Varying an antibody Fv against the archaeal protein Alba

A lysine near the end of a helix stood out in the modelled site on Alba, a DNA/RNA-binding protein from the DPANN group, because loops from both antibody chains gathered around it. All structures and binding changes described here came from a computational model that judged predicted interfaces, and none was measured.

Target sequence: MPENKPENDNVVLIGKKPTIGYVLAVLTQLSQGAKEVVIRARGKQIARAVTVLELLKRKYRPDIKTKSITTSTEDVPKEDGKVTKVSAIEIIVEA

Starting design: VH: EVQLVESGGGLVQPGGSLRLSCAASGFTLSDYQMHWVRQAPGKGLEWVASILIIGGFTYYADSVKGRFTISADTSKNTAYLQMNSLRAEDTAVYYCARDYSLESIYFDYWGQGTLVTVSS VL: DIQMTQSPSSLSASVGDRVTITCRASQSINNYVAWYQQKPGKAPKLLIYSASSLQSGVPSRFSGSRSGTDFTLTISSLQPEDFATYYCQQHYRSPWTFGQGTKVEIK

A model of the two together, with the target as the first chain:
């Protein structure tokens, strides 16, 4: 139920599923009235996040505005309890 | 084996309505974006409308916004174009077309077209 | 909206001729141009996508190229079945737009 989710939970985390699924997630958030959607990805999934943005801009929501693109290094726990560093991206689009 | 078959064209008076159908075979409609493209007699091609079927998102050329509605019925593997408030300038052969993939736009399969004539 | 300006609007040529058709985009569109062939009473048929990629089943006498915002369709040796109208289409950004067409006629 959409009402049971936190208000302003407009984050799309890019994973291993097909790219169109993430595009649909962004489109759905915007159609439900979200003014911003946050697209986040780590490591190899960064390329897919960029692909999602390009599909929105060219094809599925050409009126979308890119508010920001920021990059970072994040600490991720390994199985041995040690920390590894991974590249990350955050893309914020607005309606 | 991919086939698109349009139907529902005909003669209609200005201000009238008409519903076009595009029956698809050889592929699952919900895996694609589907389009309507029209061609006025002796003229070029004009994109009219698109639907991303899996999500139900629709897109329209400015010339038809508010008058035309694209839809799909996945159980019948068929796309539709509901045309309301028709004008003489809507007279055209209407083609349905499939794009190549959800990540690109060029129309790899087209139907044979159906003629819509809007005349008093 | 991205306008596609196609030239010439018509040309006359003989079998065996080299034919060149051009299309200019009103803004930068990378290589996102498709070319279609349409015979009278028939639906358009895709020939080329992404400016220069040949669609499966299309004869190798068809080729496409890009220089900036100018795009060219070339038929290296015109065949009798090539007499048709040709359209370019940008597939860079919605709304999708076509050139006005080039009719290739027998001389």
């Amino acid at each position: 139920m959409p009402e049971n989710k936190p208000e302003n939970d407009n984050v799309v985390l890019i994973g291993k599923k097909p790219t169109i699924g993430y595009v649909l997630a962004v489109l759905t958030q915007l159609s439900q009235g979200a003014k911003e959607v946050v697209i986040r990805a780590r490591g190899k999934q960064i390329a897919r996040a960029v692909t999602v943005l390009e599909l929105l801009k060219r094809k599925y929501r050409p009126d979308i505005k890119t508010k920001s693109i920021t990059t970072s290094t994040e600490d991720v726990p390994k199985e041995d309890g040690k920390v590894t560093k991974v590249s990350a991206i955050e893309i914020i689009v607005e309606a | 084996e991919v086939q698109l078959v349009e139907s529902g064209g005909g003669l209609v008076q200005p201000g009238g309505s008409l519903r076009l159908s595009c029956a698809a075979s050889g592929f699952t409609l919900s895996d694609y974006q589907m389009h309507w493209v029209r061609q006025a007699p002796g003229k070029g091609l004009e994109w009219v409308a698109s639907i991303l079927i899996i999500g139900g998102f629709t897109y329209y050329a400015d010339s038809v916004k508010g008058r035309f509605t694209i839809s799909a019925d996945t159980s019948k593997n068929t796309a539709y174009l509901q045309m309301n408030s028709l004008r003489a300038e809507d007279t055209a052969v209407y083609y349905c077309a499939r794009d190549y993939s959800l990540e690109s736009i060029y129309f790899d399969y087209w139907g044979q077209g159906t003629l819509v004539t809007v005349s008093s | 909206d991205i306008q596609m300006t196609q030239s010439p609007s018509s040309l006359s040529a003989s079998v065996g001729d080299r034919v060149t058709i051009t299309c200019r985009a009103s803004q930068s569109i990378n290589n996102y141009v498709a070319w279609y062939q349409q015979k009278p009473g028939k639906a358009p048929k895709l020939l080329i996508y992404s400016a220069s990629s040949l669609q499966s089943g299309v004869p190798s006498r068809f080729s496409g190229s890009r220089s900036g915002t100018d795009f060219t369709l070339t038929i290296s040796s015109l065949q009798p079945e090539d007499f048709a109208t040709y359209y370019c289409q940008q597939h860079y950004r919605s709304p999708w737009t076509f050139g006005q067409g080039t009719k290739v006629e027998i001389k």

Residues were numbered sequentially along each chain, without an antibody numbering scheme. The lysine, target Lys59, met heavy CDR-H3, while its neighbour Arg58 faced the light chain. Heavy CDR-H2 covered target Tyr60 and, on another helix, target Leu24 and Leu27.

Once heavy Q33M was in the sequence, predicted affinity was higher than for the starting design. In CDR-H1, glutamine had only grazed target Lys59 and Tyr60, whereas methionine packed against both. A flexible, nonpolar side chain probably suited the tyrosine ring and the lysine's hydrocarbon stem better than a polar amide did. This variant became the best design so far.

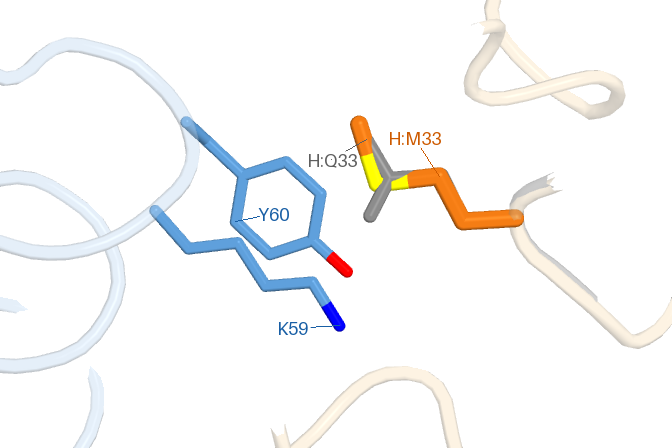
Heavy Q33M is shown with the old side chain in gray, the new one in orange, and target Lys59 and Tyr60 in blue. Only one of the repeated predictions is pictured each time, with dashes for its possible hydrogen bonds; the text follows the consensus of the predictions, so the two can differ.

The complex bearing heavy D99R and S104T was predicted to be far looser than with the best design so far. In CDR-H3, Asp99 had formed a salt bridge with target Lys59, and the Ser104 backbone had hydrogen-bonded to the same lysine. The variant could not be placed reliably, but exchanging a negative charge for a positive one beside a lysine was a plausible cause. The pair was dropped.

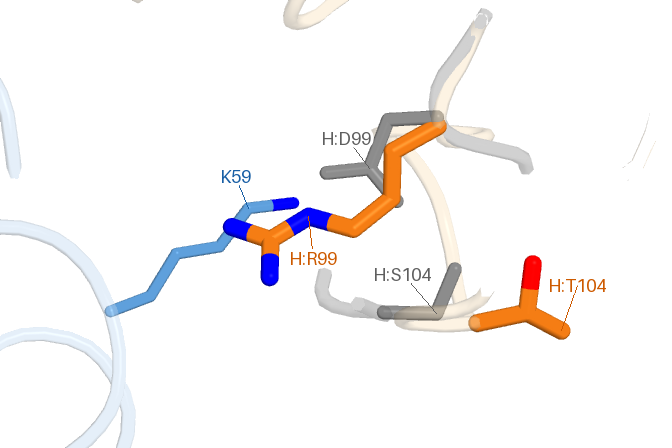
Heavy D99R and S104T appear near target Lys59, with the variant laid onto the earlier design's pose.

Light S94A, compared with the best design so far, came out about equivalent in predicted binding. This CDR-L3 position bonded to target Arg58 backbone to backbone, so alanine preserved the link. The serine hydroxyl apparently added little in this setting, and with no gain from the change, serine stayed.

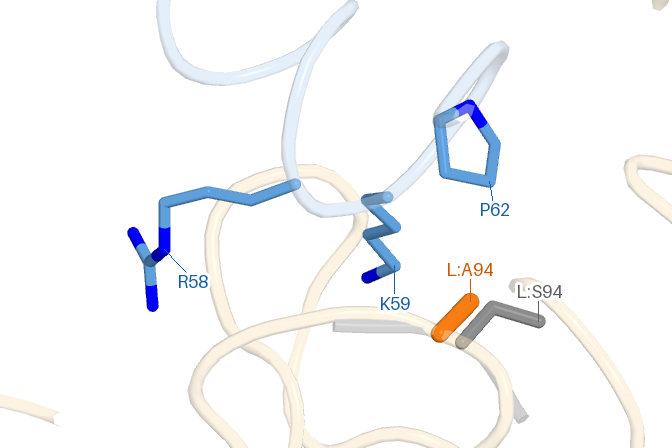
Light S94A is shown with target Arg58, Lys59 and Pro62.

Heavy Y59G with light R93H, set against the best design so far, gave far weaker predicted binding. Heavy Tyr59 in CDR-H2 had rested against target Tyr60 and hydrogen-bonded to its backbone, while light Arg93 in CDR-L3 had touched target Pro62. No dependable pose emerged. Glycine could replace neither the ring nor the hydroxyl of tyrosine, although the histidine may also have contributed. Neither was kept.

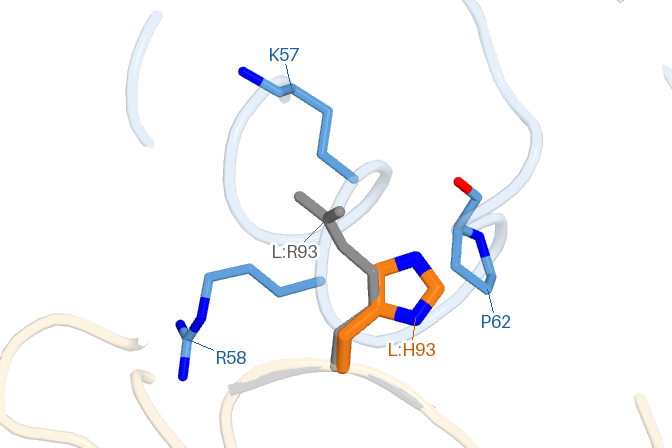
Light R93H appears with target Lys57, Arg58 and Pro62, with the variant overlaid on the earlier design's pose.

Versus the best design so far, heavy S101R and L102V with light R93E were predicted to bind far worse. The backbones of heavy Ser101 and Leu102 had bonded to target Lys59, and the leucine had also bonded to target Tyr60 and leaned on target Ile20. Light Arg93 had met target Pro62. The new arrangement was too uncertain to read, so disruption of CDR-H3 remained only one possible explanation. The variant was discarded.

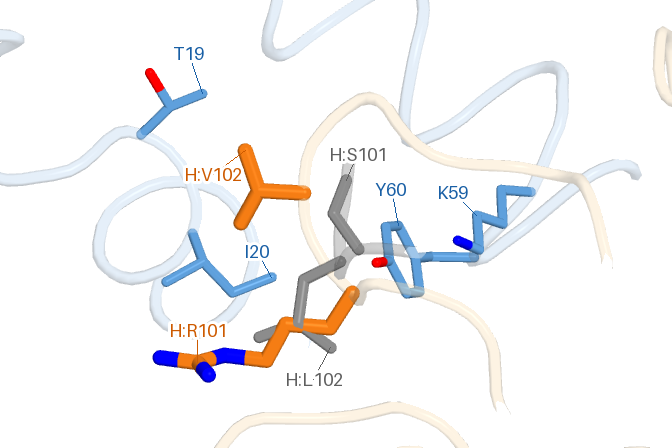
Heavy L102V and S101R are shown with target Thr19, Ile20, Lys59 and Tyr60.

With heavy G55F and light S94W in place, computed affinity was much lower, and both were rejected. Heavy Gly55 in CDR-H2 had scarcely reached target Leu24, but phenylalanine lay across target Leu24, Leu27 and Thr28. Light Trp94 retained the backbone bond to target Arg58 and added packing on target Pro62. These extra contacts did not explain the loss. Crowding, or backbone strain from replacing a glycine, may have outweighed them.

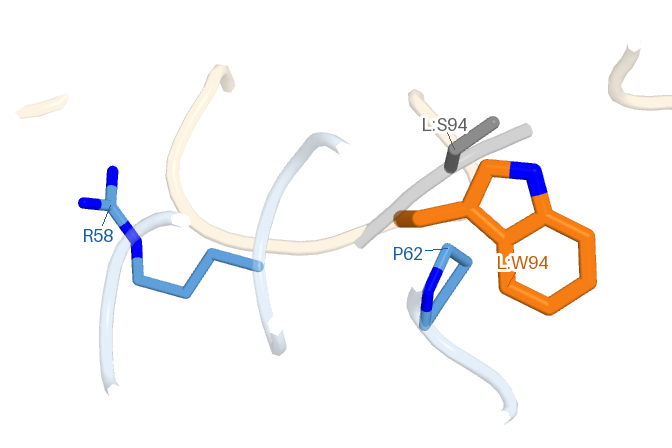
Light S94W is shown beside target Arg58 and Pro62.

The complex carrying heavy I54V and L102F with light Y32R was modelled as looser, so the best design so far stood. Heavy Val54 still touched target Leu24, and heavy Phe102 kept the leucine's packing and backbone bonds. Heavy Leu52 even gained contact with target Ile20. In CDR-L1, however, a tyrosine lying against target Arg58 became a positive charge close to it. Repulsion seemed the likeliest cause, though that mutation was not tested alone.

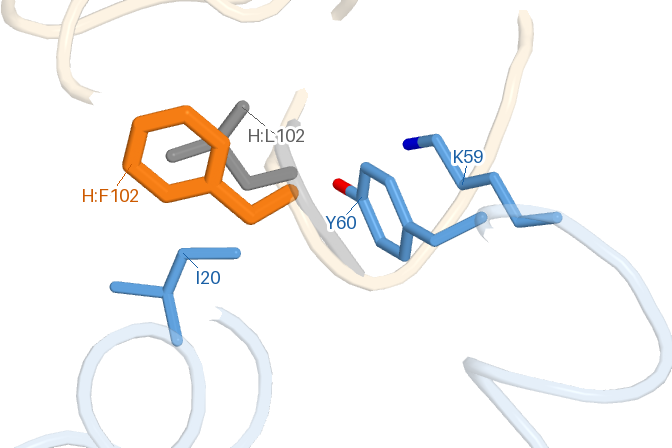
Heavy L102F is shown with target Ile20, Lys59 and Tyr60.

For heavy F57W, Y59E and I105L, the computed comparison with the best design so far came out far worse. Heavy Phe57 had covered target Leu24 and Leu27, heavy Tyr59 had held target Tyr60, and heavy Ile105 had flanked target Lys59. The variant yielded no trustworthy structure. A bulkier ring and a new charge may have fitted poorly on this largely nonpolar surface, and none of the mutations was retained.

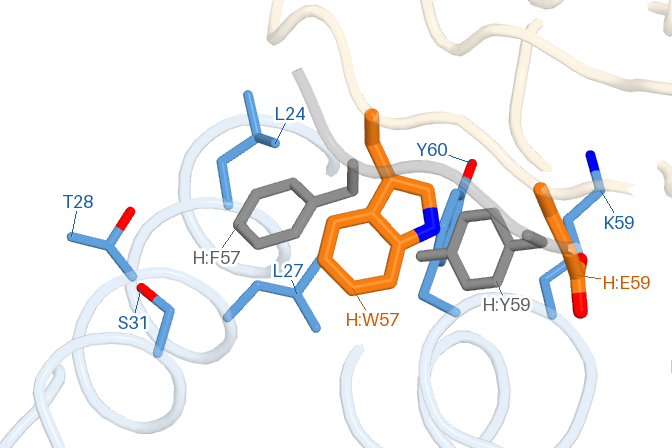
Heavy F57W and Y59E appear with target Leu24, Leu27, Thr28, Ser31, Lys59 and Tyr60.

Heavy D31S with light S53Y and W96A, against the best design so far, gave stronger predicted binding. Heavy position 31 in CDR-H1 and light position 53 in CDR-L2 had no lasting target contact before or after. Light Trp96 in CDR-L3 had packed against target Lys59. Alanine gave up that contact, but light Ser94 gained a hydrogen bond to the lysine's backbone. Removing the large ring perhaps let the loop settle differently, although no single mutation could be credited. All three were carried forward.

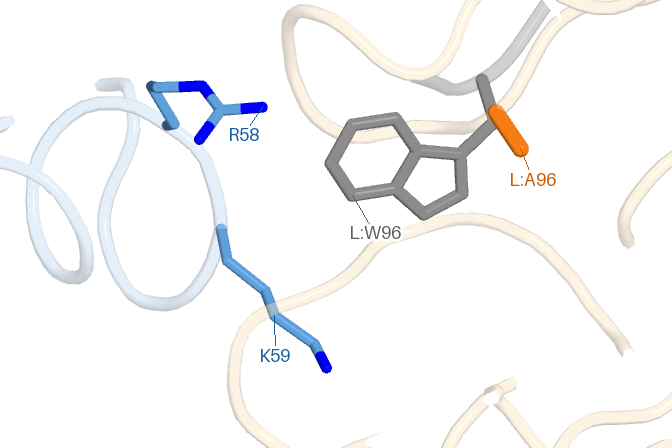
Light W96A is shown with target Arg58 and Lys59.

Versus this updated design, heavy S104T alone was predicted to bind about equally well and was not adopted. Threonine kept the backbone hydrogen bond to target Lys59, which did not directly involve the side chain. This tolerance suggested that heavy D99R had driven the earlier loss when the two were paired.

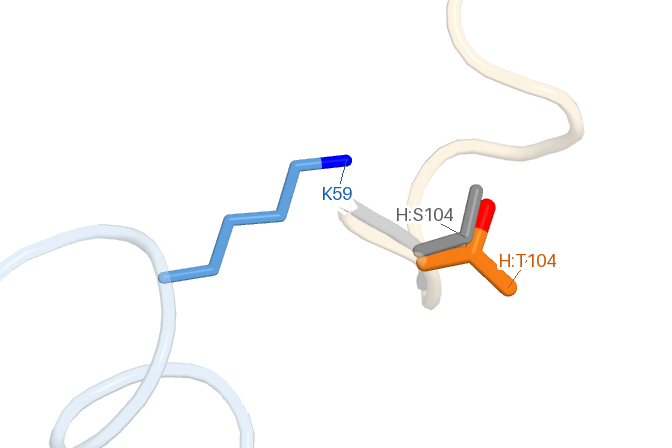
Heavy S104T is shown beside target Lys59.

Once light N30G was introduced, expected affinity was essentially unchanged. Neither asparagine nor glycine at this CDR-L1 position engaged the target consistently, so there was probably little to gain or lose. Asparagine remained.

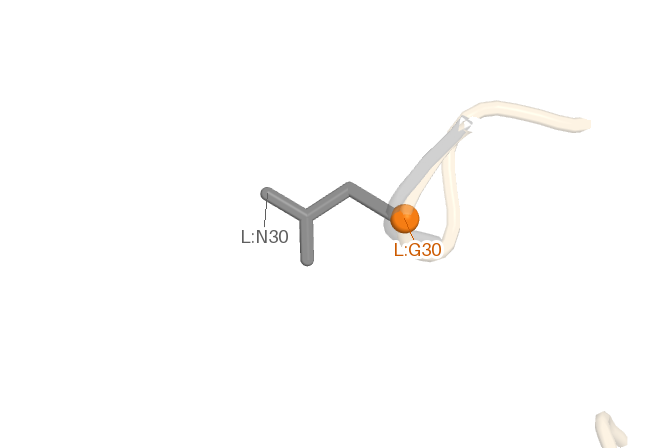
Light N30G is shown with no target residue near enough to draw.

The complex bearing heavy Y100H and S104T was predicted to be tighter than with the best design so far. Heavy Thr104 preserved the backbone bond to target Lys59, and neither residue at heavy position 100 made a persistent target contact. Because S104T alone had been neutral, the gain pointed to the histidine, by itself or together with the threonine. The contacts offered no reason, though an effect on the shape of CDR-H3 was conceivable. Both mutations were kept.

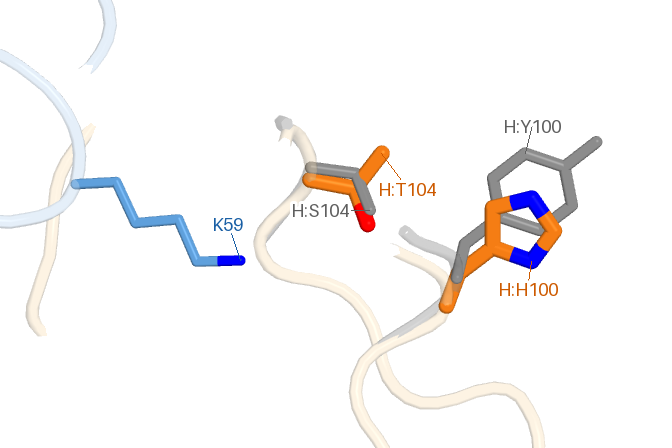
Heavy S104T and Y100H are shown with target Lys59.

Heavy L52R, F57S and Y59S, compared with that design, came out far worse in predicted binding and were dropped. Heavy Arg52 still met target Tyr60 but lost target Leu24. Heavy Ser57 traded packing on target Leu24 and Leu27 for a bond to the target Tyr60 backbone, while heavy Ser59 left that tyrosine for target Pro62. Despite some new packing elsewhere, heavy Leu102 lost its bond to target Lys59, and light Tyr32 and His91 lost contacts with target Arg58. Stripping the hydrophobic face from CDR-H2 apparently unsettled both chains.

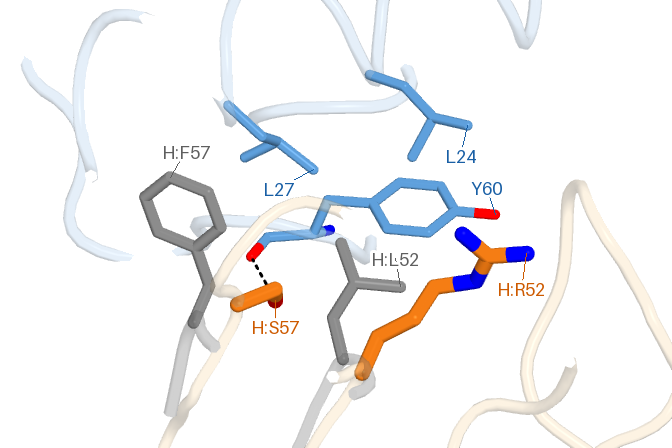
Heavy F57S and L52R appear with target Leu24, Leu27 and Tyr60, with the old binder laid onto the new pose.

Heavy F57T, Y59H and L102V, against the best design so far, gave much weaker modelled binding. Heavy Thr57 merely brushed target Leu27 and Tyr60. Heavy His59 kept the bond to the target Tyr60 backbone but packed against target Arg61 and Pro62, and light Arg93 lost touch with that proline. Heavy Val102 still reached target Ile20 and Tyr60 but no longer bonded to target Lys59. Poorer cover of the target's leucines and a looser hold on its lysine plausibly combined, and the variant was set aside.

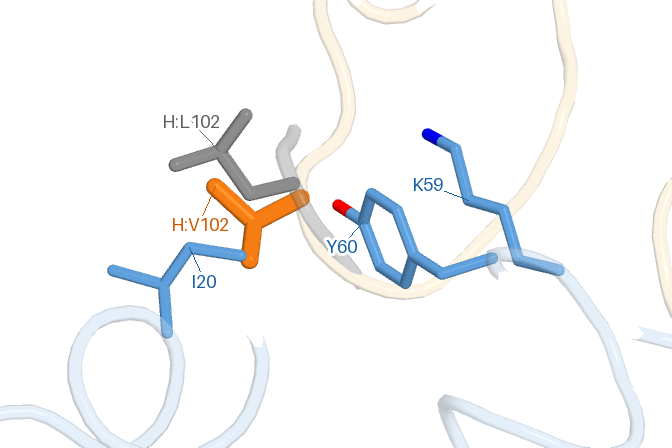
Heavy L102V is shown with target Ile20, Lys59 and Tyr60.

Versus the best design so far, heavy S101P and I105D with light Y32W were predicted to bind worse and were not kept. With proline, the backbone bond at heavy position 101 moved from target Lys59 to Tyr60, and heavy Asp105 lost the isoleucine's contact with the lysine. Heavy His100 and light His91 picked up contacts with that lysine, but heavy Leu102 lost its backbone bonds and heavy Glu103 left target Leu55. Light Trp32 still lay against target Arg58, so rearrangement of CDR-H3 seemed the more likely cause.

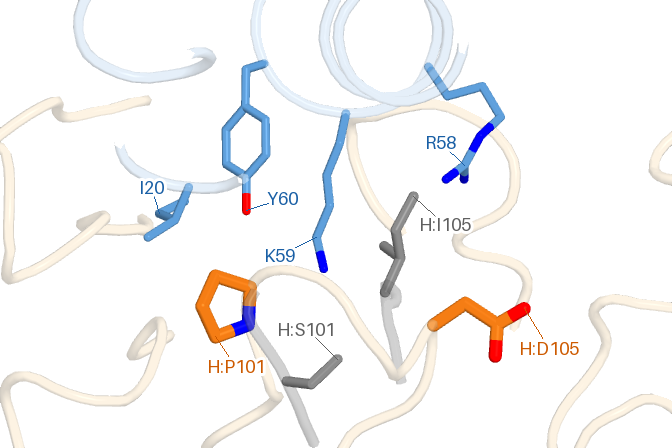
Heavy S101P and I105D are shown with target Ile20, Arg58, Lys59 and Tyr60.

The best design overall carried heavy D31S, Q33M, Y100H and S104T with light S53Y and W96A. It was predicted to bind far better than the starting design, and its interface was modelled with confidence.

Final design: VH: EVQLVESGGGLVQPGGSLRLSCAASGFTLSSYMMHWVRQAPGKGLEWVASILIIGGFTYYADSVKGRFTISADTSKNTAYLQMNSLRAEDTAVYYCARDHSLETIYFDYWGQGTLVTVSS VL: DIQMTQSPSSLSASVGDRVTITCRASQSINNYVAWYQQKPGKAPKLLIYSASYLQSGVPSRFSGSRSGTDFTLTISSLQPEDFATYYCQQHYRSPATFGQGTKVEIK

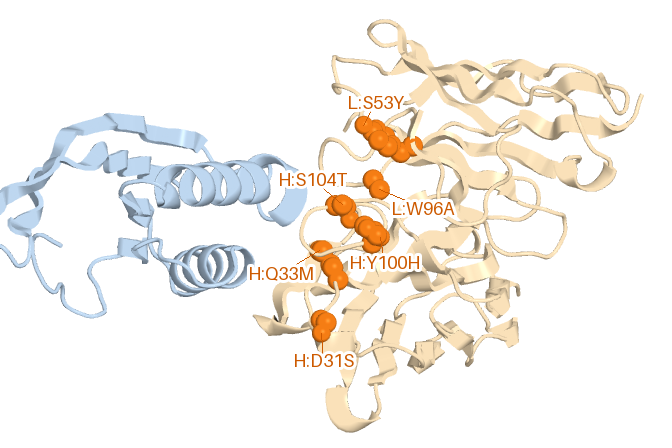
The whole final complex is shown with the target in pale blue, the binder in pale orange, and side chains that differ from the start as orange spheres.

The predictions favored a binder that surrounded target Lys59 with an acidic side chain at heavy 99, backbone hydrogen bonds from heavy 101, 102 and 104, and nonpolar packing from heavy 105. Over target Ile20, Leu24, Leu27 and Tyr60, they favored hydrophobic residues: heavy Met33, Leu52, Ile54 and Leu102, with the rings of heavy Phe57 and Tyr59. Target Arg58 was suited by an aromatic residue at light 32 and backbone bonds from light 91, 92 and 94, and the best design had small side chains at light 94 and 96.

They disfavored positive charge at heavy 99 or light 32, small or charged replacements for the CDR-H2 rings, added bulk at heavy 55 together with light 94, and changes that disturbed the CDR-H3 backbone bonds. Most of these preferences were inferred from mutations made in groups, so they applied more securely to each patch than to any single residue.